The target was a putative pre-16S rRNA nuclease from a Chloroflexota bacterium.

Target sequence: MRYLALDVGNKRVGVAVGSSEARIATPLTVIERTSVEQDAARILAIAREYEVEQIIVGLPRNADNSTSEQETLTRAYSAQLESALHLPITFYDERYSTSAALAQQRTRGVNEKRGRATLDANAAAVILQDFLDKLDVEG

Starting nanobody, numbered sequentially: QVQLQESGGGLVQAGGSLRLSCAASGSISRISAMTWYRQAPGKQREWVATMVFDVKNLYASSVEGRFTLSRDNAKNTVYLQMNSLKPEDTAVYYCNLFQRAEDYWGQGTQVTVSS

Co-folded model of the target and the binder:
């Protein structure tokens, strides 16, 4: 299965791609948020190019499981996107990211610092890599 | 190595119609989407419409119902049919191809709508 991961911020969305076959998440790009319609158009273009079947959205949650303002905003934005995209969205709790995945992200960021804005795309890749790593374990 | 050429701009009276064309050439793989933007003098570039090939067309709310995307697969060309034009539609219209996380831009075509 081919996945697109989104790290939703207030002004930018980090984007990564990966597959259950390769089990490698790759940071791809950062989308500057504008309108939901324009954002959806850009996300659909990427999903078409990479033959994406499912979207993973990182969910920022408080350590005590209380709902944060950012979680509420992420869910609202994702609901609007889902309506426009007609692709399934699965939320993934960002608190489950591992130290190994973060270390890999930092190594990639150092090696790619001439690229586009990489922090948000790298965060999306960490989320997706952690999701891919857990697919068989949660069976 | 990707080249985009816009055409079909011009001067038209309010209420009139124009059809813009965007032709893609060069070292292109299968194109997934093509987008129209516009920029009026002294304003930021504004998204107008995107065709996601074989999926759907999306439009800015300011043009929905008046502008329509179509394509000619044989020529790698996307068209923007602009009906019921308003003076507010006056701008340089740019074609954009987004491929492999890169944006490719045409040089633009001027559309001027007189009142």
């Amino acid at each position: 299965m081919r996945y697109l991961a989104l790290d939703v911020g207030n002004k930018r969305v980090g984007v990564a791609v990966g597959s259950s076959e390769a089990r490698i998440a790759t940071p791809l790009t950062v989308i500057e948020r504008t309108s939901v319609e324009q954002d959806a158009a850009r996300i659909l273009a990427i999903a078409r190019e990479y033959e994406v079947e499912q979207i993973i959205v990182g969910l920022p949650r408080n350590a005590d499981n209380s709902t944060s303002e950012q979680e509420t905003l992420t869910r609202a934005y994702s609901a609007q996107l889902e309506s426009a995209l007609h692709l399934p969205i699965t939320f993934y709790d960002e608190r489950y990211s591992t130290s190994a995945a973060l270390a890999q992200q930092r190594t990639r960021g150092v090696n790619e610092k001439r690229g586009r804005a990489t922090l948000d795309a790298n965060a999306a890749a960490v989320i997706l890599q952690d999701f891919l790593d857990k697919l068989d374990v949660e069976g | 190595q990707v080249q985009l050429q816009e055409s079909g701009g011009g001067l038209v009276q309010a209420g009139g119609s124009l059809r813009l064309s965007c032709a893609a050439s060069g070292s292109i793989s299968r194109i997934s989407a093509m987008t129209w933007y516009r920029q009026a003098p002294g304003k930021q570039r504004e998204w107008v419409a995107t065709m996601v090939f074989d999926v759907k067309n999306l439009y800015a709310s300011s043009v929905e119902g008046r502008f329509t995307l179509s394509r000619d697969n044989a020529k790698n060309t996307v068209y923007l049919q602009m009906n019921s034009l308003k003076p507010e539609d006056t701008a340089v219209y740019y074609c954009n191809l987004f491929q492999r996380a890169e944006d490719y831009w045409g040089q633009g075509t001027q559309v001027t709508v007189s009142s």

All structures and changes in binding were computational predictions, and none was checked by experiment.

## Mutant 1

Changing the nanobody from I to V at position 31, F to L at 53 and R to Y at 100 made the modelled interface deteriorate sharply. I31 had lacked a steady contact, while the backbones of F53 and R100 had hydrogen-bonded to target R48 and E49, respectively. The mutant could not be placed reliably, leaving the cause unclear. The starting design remained the template.

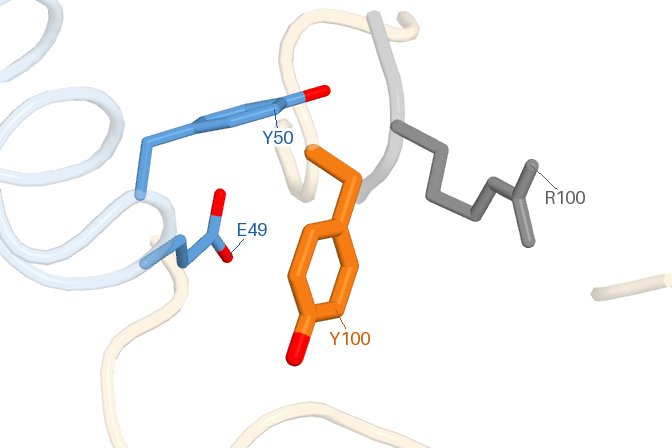
R to Y at position 100, with the old side chain gray, the new one orange, and target E49 and Y50 blue. Here and below, any dashes link polar atoms that lie close in one sampled model; the description keeps to bonds found in a majority of the models.

## Mutant 2

With A to L at position 101, the modelled interface improved. In CDR3, alanine had touched only target L28, whereas leucine also reached target Y50, probably covering more of a hydrophobic patch. In CDR1, I31 and S32 gained hydrogen bonds to target R48 and E49, though some nearby packing was lost. This became the template.

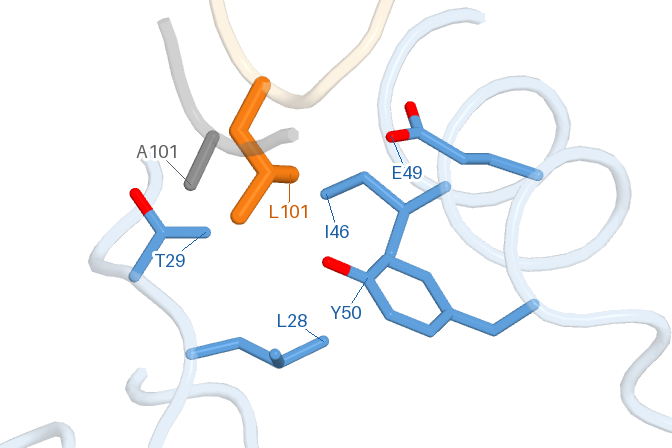
A to L at position 101, beside target L28, I46 and Y50.

## Mutant 3

The modelled interface deteriorated with R to K at position 30, A to V at 33 and V to I at 52. V33 and I52 both met target A41, but positions 30 and 52 largely gave up their packing against target R48, and the recently gained CDR1 hydrogen bonds disappeared. A looser fit around R48 may have contributed, although no substitution was tested separately.

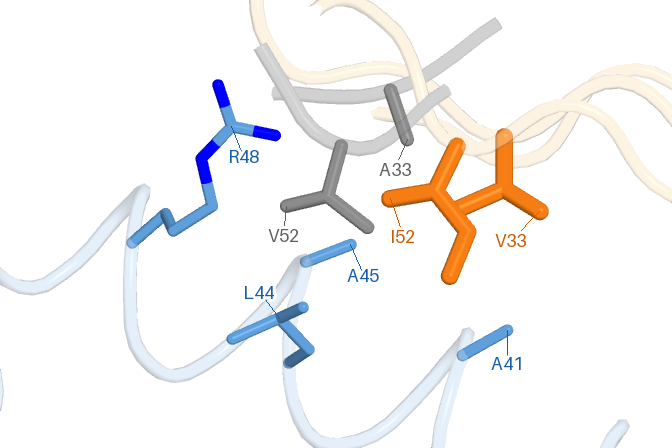
V to I at position 52 and A to V at 33, near target A41, L44 and R48.

## Mutant 4

I to F at position 31 left the modelled interface essentially unchanged. The ring lay against target R48 and E49, and the backbone hydrogen bond to R48 passed from binder position 31 to R30. However, binder S32 lost its contacts with target A45 and E49, so gains and losses plausibly cancelled. The template was kept.

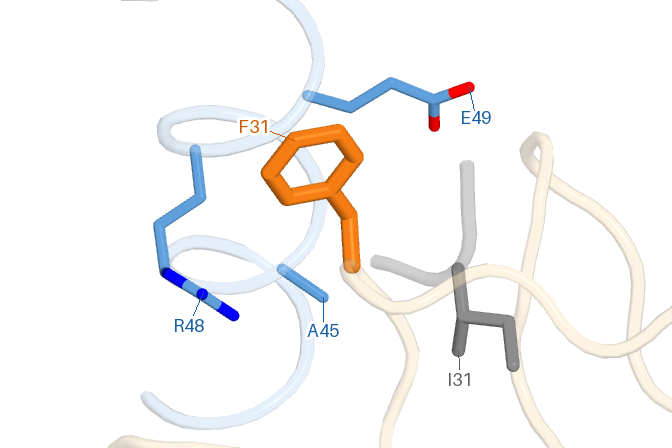
I to F at position 31, beside target A45, R48 and E49.

## Mutant 5

Together, D to S at position 54, K to L at 56 and L to Y at 101 caused a large deterioration of the modelled interface. In the template, D54 had formed a salt bridge with target R48, K56 had hydrogen-bonded to the backbone of target A84, and L101 had rested on target L28 and Y50. Serine cannot supply that charge pair, but without a dependable pose the three effects could not be separated.

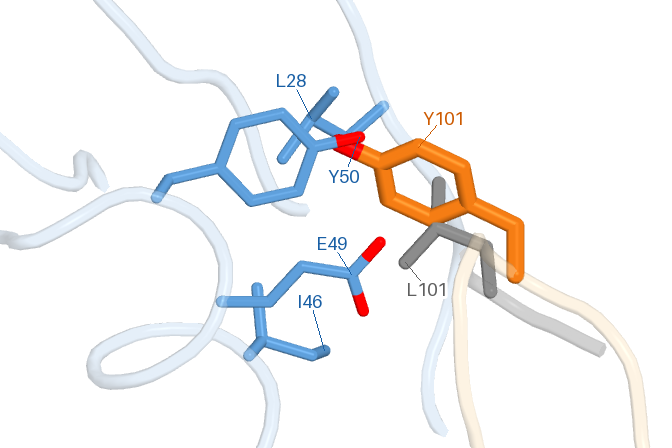
L to Y at position 101, overlaid on the template's pose near target L28 and Y50.

## Mutant 6

After V to E at position 52, F to E at 98 and Q to H at 99, the modelled interface deteriorated severely, and no convincing complex emerged. V52 had contacted target L44 and R48, F98 had covered target R42, A45 and I46, and Q99 had only grazed target E49. Burying carboxylates against this partly hydrophobic helix face was probably costly, despite the nearby arginines.

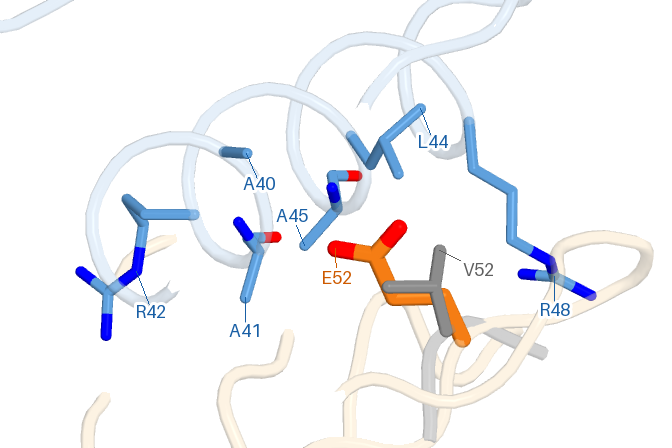
V to E at position 52, overlaid on the template's pose near target L44, A45 and R48.

## Mutant 7

This mutant combined A to P at position 33, K to R at 56 and D to L at 103, and its modelled interface deteriorated greatly. No reliable binding mode was found. Leucine could not replace the salt bridge from D103 to target R42, and proline may have distorted CDR1 near target A45. Arginine preserved the charge at 56, but individual contributions were unresolved.

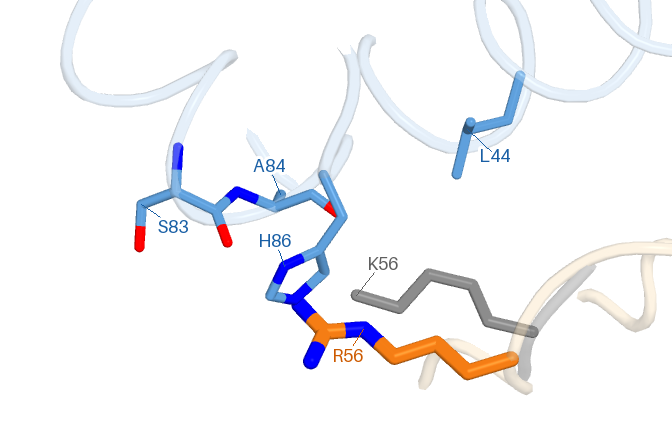
K to R at position 56, overlaid on the template's pose near target L44 and A84.

## Mutant 8

L to I at position 58 made the modelled interface deteriorate markedly. This framework residue exchanged its contact with target A41 for one with target E37. Isoleucine branches closer to the backbone and may have fitted less well, but the contacts alone did not explain so large a loss.

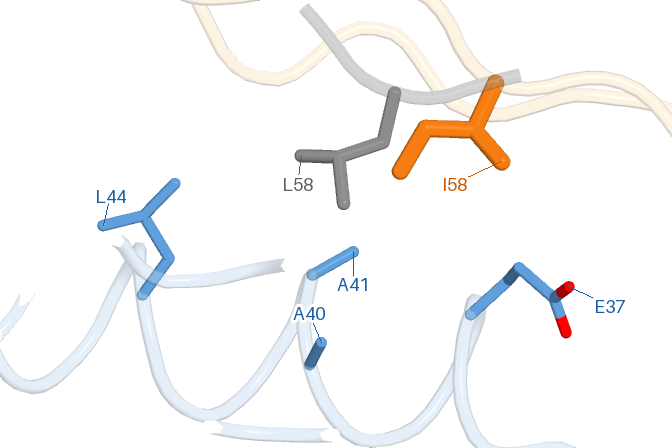
L to I at position 58, beside target E37, A41 and L44.

## Mutant 9

A steep deterioration of the modelled interface followed V to T at position 52, F to Y at 53 and L to F at 101. The first two added hydroxyl groups where CDR2 had met target L44 and R48, and the third put a rigid ring where leucine had fitted target L28 and Y50. Either polarity or crowding could have mattered, but the pose was too uncertain to tell.

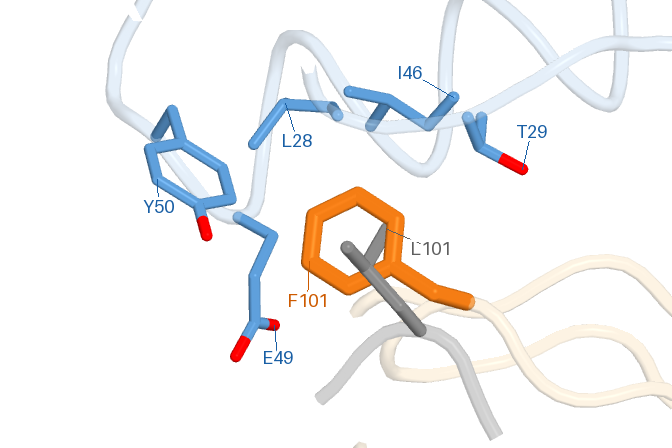
L to F at position 101, near target L28, I46 and Y50.

## Mutant 10

With V to T at position 55 alone, the modelled interface deteriorated heavily. Valine had leaned on target R48, and threonine replaced one of its methyl groups with a hydroxyl. The mutant had no trustworthy pose, and that one former contact offered little explanation.

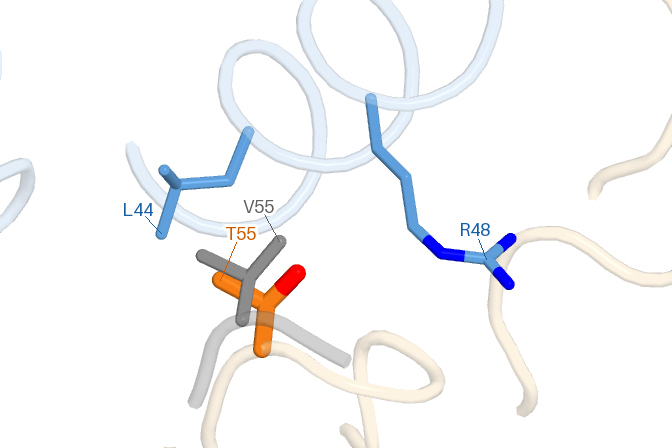
V to T at position 55, beside target L44 and R48.

## Mutant 11

Combining I to F at position 31, A to V at 33 and V to T at 55 improved the modelled interface. The nanobody shifted, with F31 against target R48 and E49, V33 against target A41, and T55 making no lasting contact. Binder S29 replaced S32 in hydrogen bonding to E49, binder F53 reached target L44, and binder R30 no longer sat near the like-charged R48.

None of these substitutions had helped in its earlier setting, which suggested that their effects depended on each other and on the pose. All three entered the template.

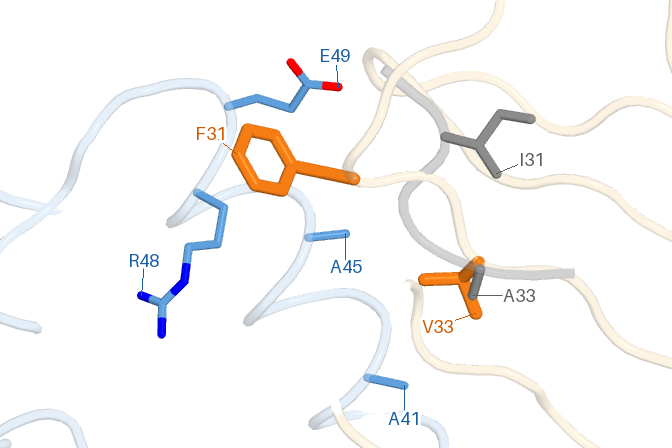
I to F at position 31 and A to V at 33 near target A41, R48 and E49, with the old binder overlaid on the new pose.

## Mutant 12

The modelled interface deteriorated drastically with T to Y at position 50. Threonine had only brushed target Q38, and the mutant could not be positioned with confidence. There was probably too little room for an aromatic ring.

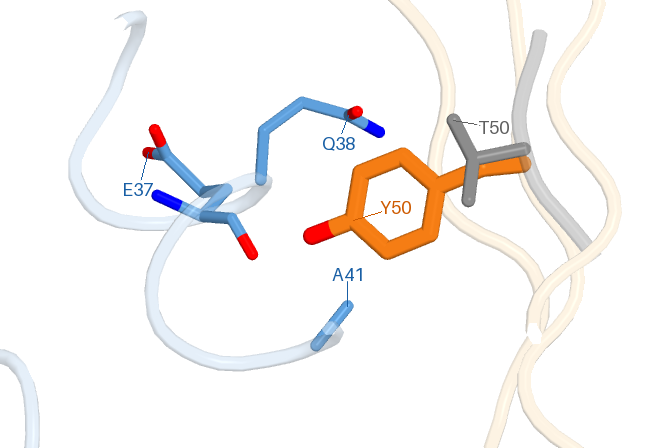
T to Y at position 50, beside target E37, Q38 and A41.

## Mutant 13

S to A at position 29, F to D at 31 and R to T at 100 produced a major deterioration of the modelled interface, with no credible pose. Alanine lacked serine's hydroxyl for bonding to target E49, and aspartate replaced the ring that had covered target R48 and E49. Adding an acid while removing arginine may also have made the binder too negative near E49.

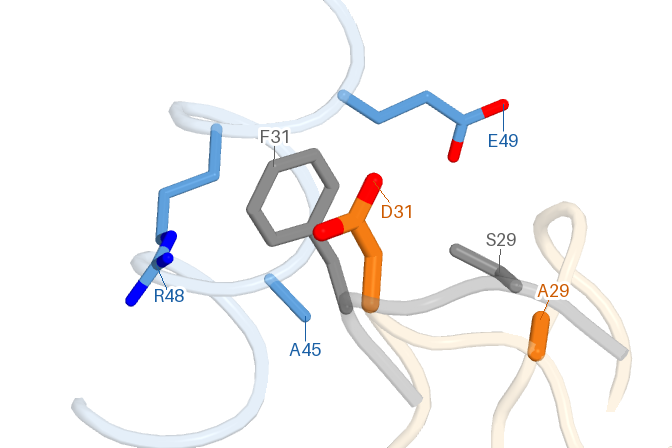
F to D at position 31 and S to A at 29, near target R48 and E49.

## Mutant 14

The modelled interface improved with F to Y at position 31, S to Y at 32 and K to R at 56. Y31 kept the ring contacts with target R48 and E49, while Y32 found no steady partner. R56 restored the hydrogen bond to the backbone of target A84, which lysine no longer made, perhaps through its longer reach.

Elsewhere, binder T50 gained a hydrogen bond to target Q38 and binder R100 a salt bridge with E49, while binder F98 left target A45. No single substitution could be credited, and the set became the template.

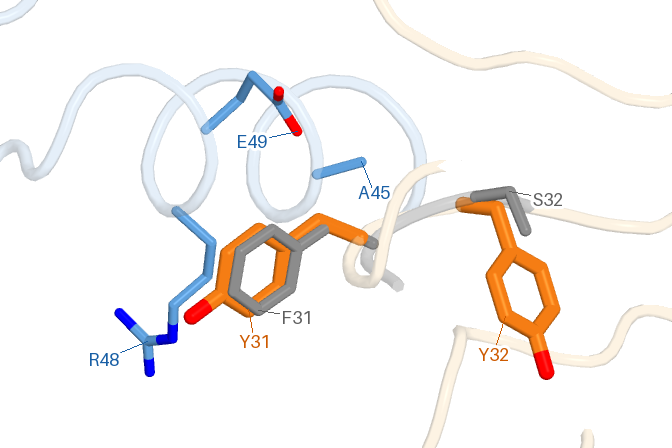
F to Y at position 31 and S to Y at 32, near target A45, R48 and E49.

## Mutant 15

On changing Y to K at position 31, the modelled interface deteriorated substantially. Lysine still touched target R48, but both it and binder R100 lacked the template's packing against target E49. A flexible cation apparently could not stand in for a broad ring, and R48 may have repelled it.

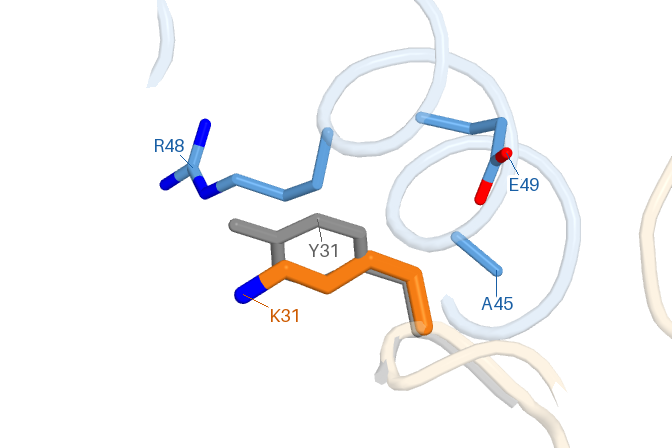
Y to K at position 31, beside target R48 and E49.

## What the predictions favored

Mutant 14 was the best design, with a modelled interface greatly improved over the start. It carried Y31, Y32, V33, T55, R56 and L101.

Final sequence: QVQLQESGGGLVQAGGSLRLSCAASGSISRYYVMTWYRQAPGKQREWVATMVFDTRNLYASSVEGRFTLSRDNAKNTVYLQMNSLKPEDTAVYYCNLFQRLEDYWGQGTQVTVSS

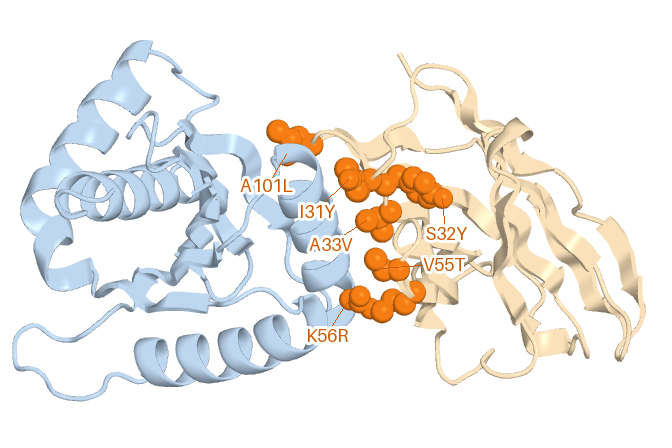
The final complex, with the target pale blue, the binder pale orange and the substituted side chains as orange spheres.

The predictions favored hydrophobic coverage of the target helix spanning E37 to Y50, supported by polar contacts. The clearest single gain was leucine at binder position 101, which finally met target L28, T29, I46 and Y50. In the final pose, an aromatic residue at 31 suited target R48 and E49, valines at 33 and 52 met target A41, and phenylalanines at 53 and 98 covered more of the helix. The polar links ran from binder S29 and R100 to target E49, T50 to target Q38, R56 to target A84, and D103 to target R42, though most were never tested individually.

Single substitutions argued against lysine at binder position 31, tyrosine at 50 and isoleucine at 58. Combined ones suggested, less firmly, avoiding acids at 31, 52 and 98 and preserving D103. Threonine at 55 was tolerated only alongside the substitutions at 31 and 33, so the predictions favored carrying that group together.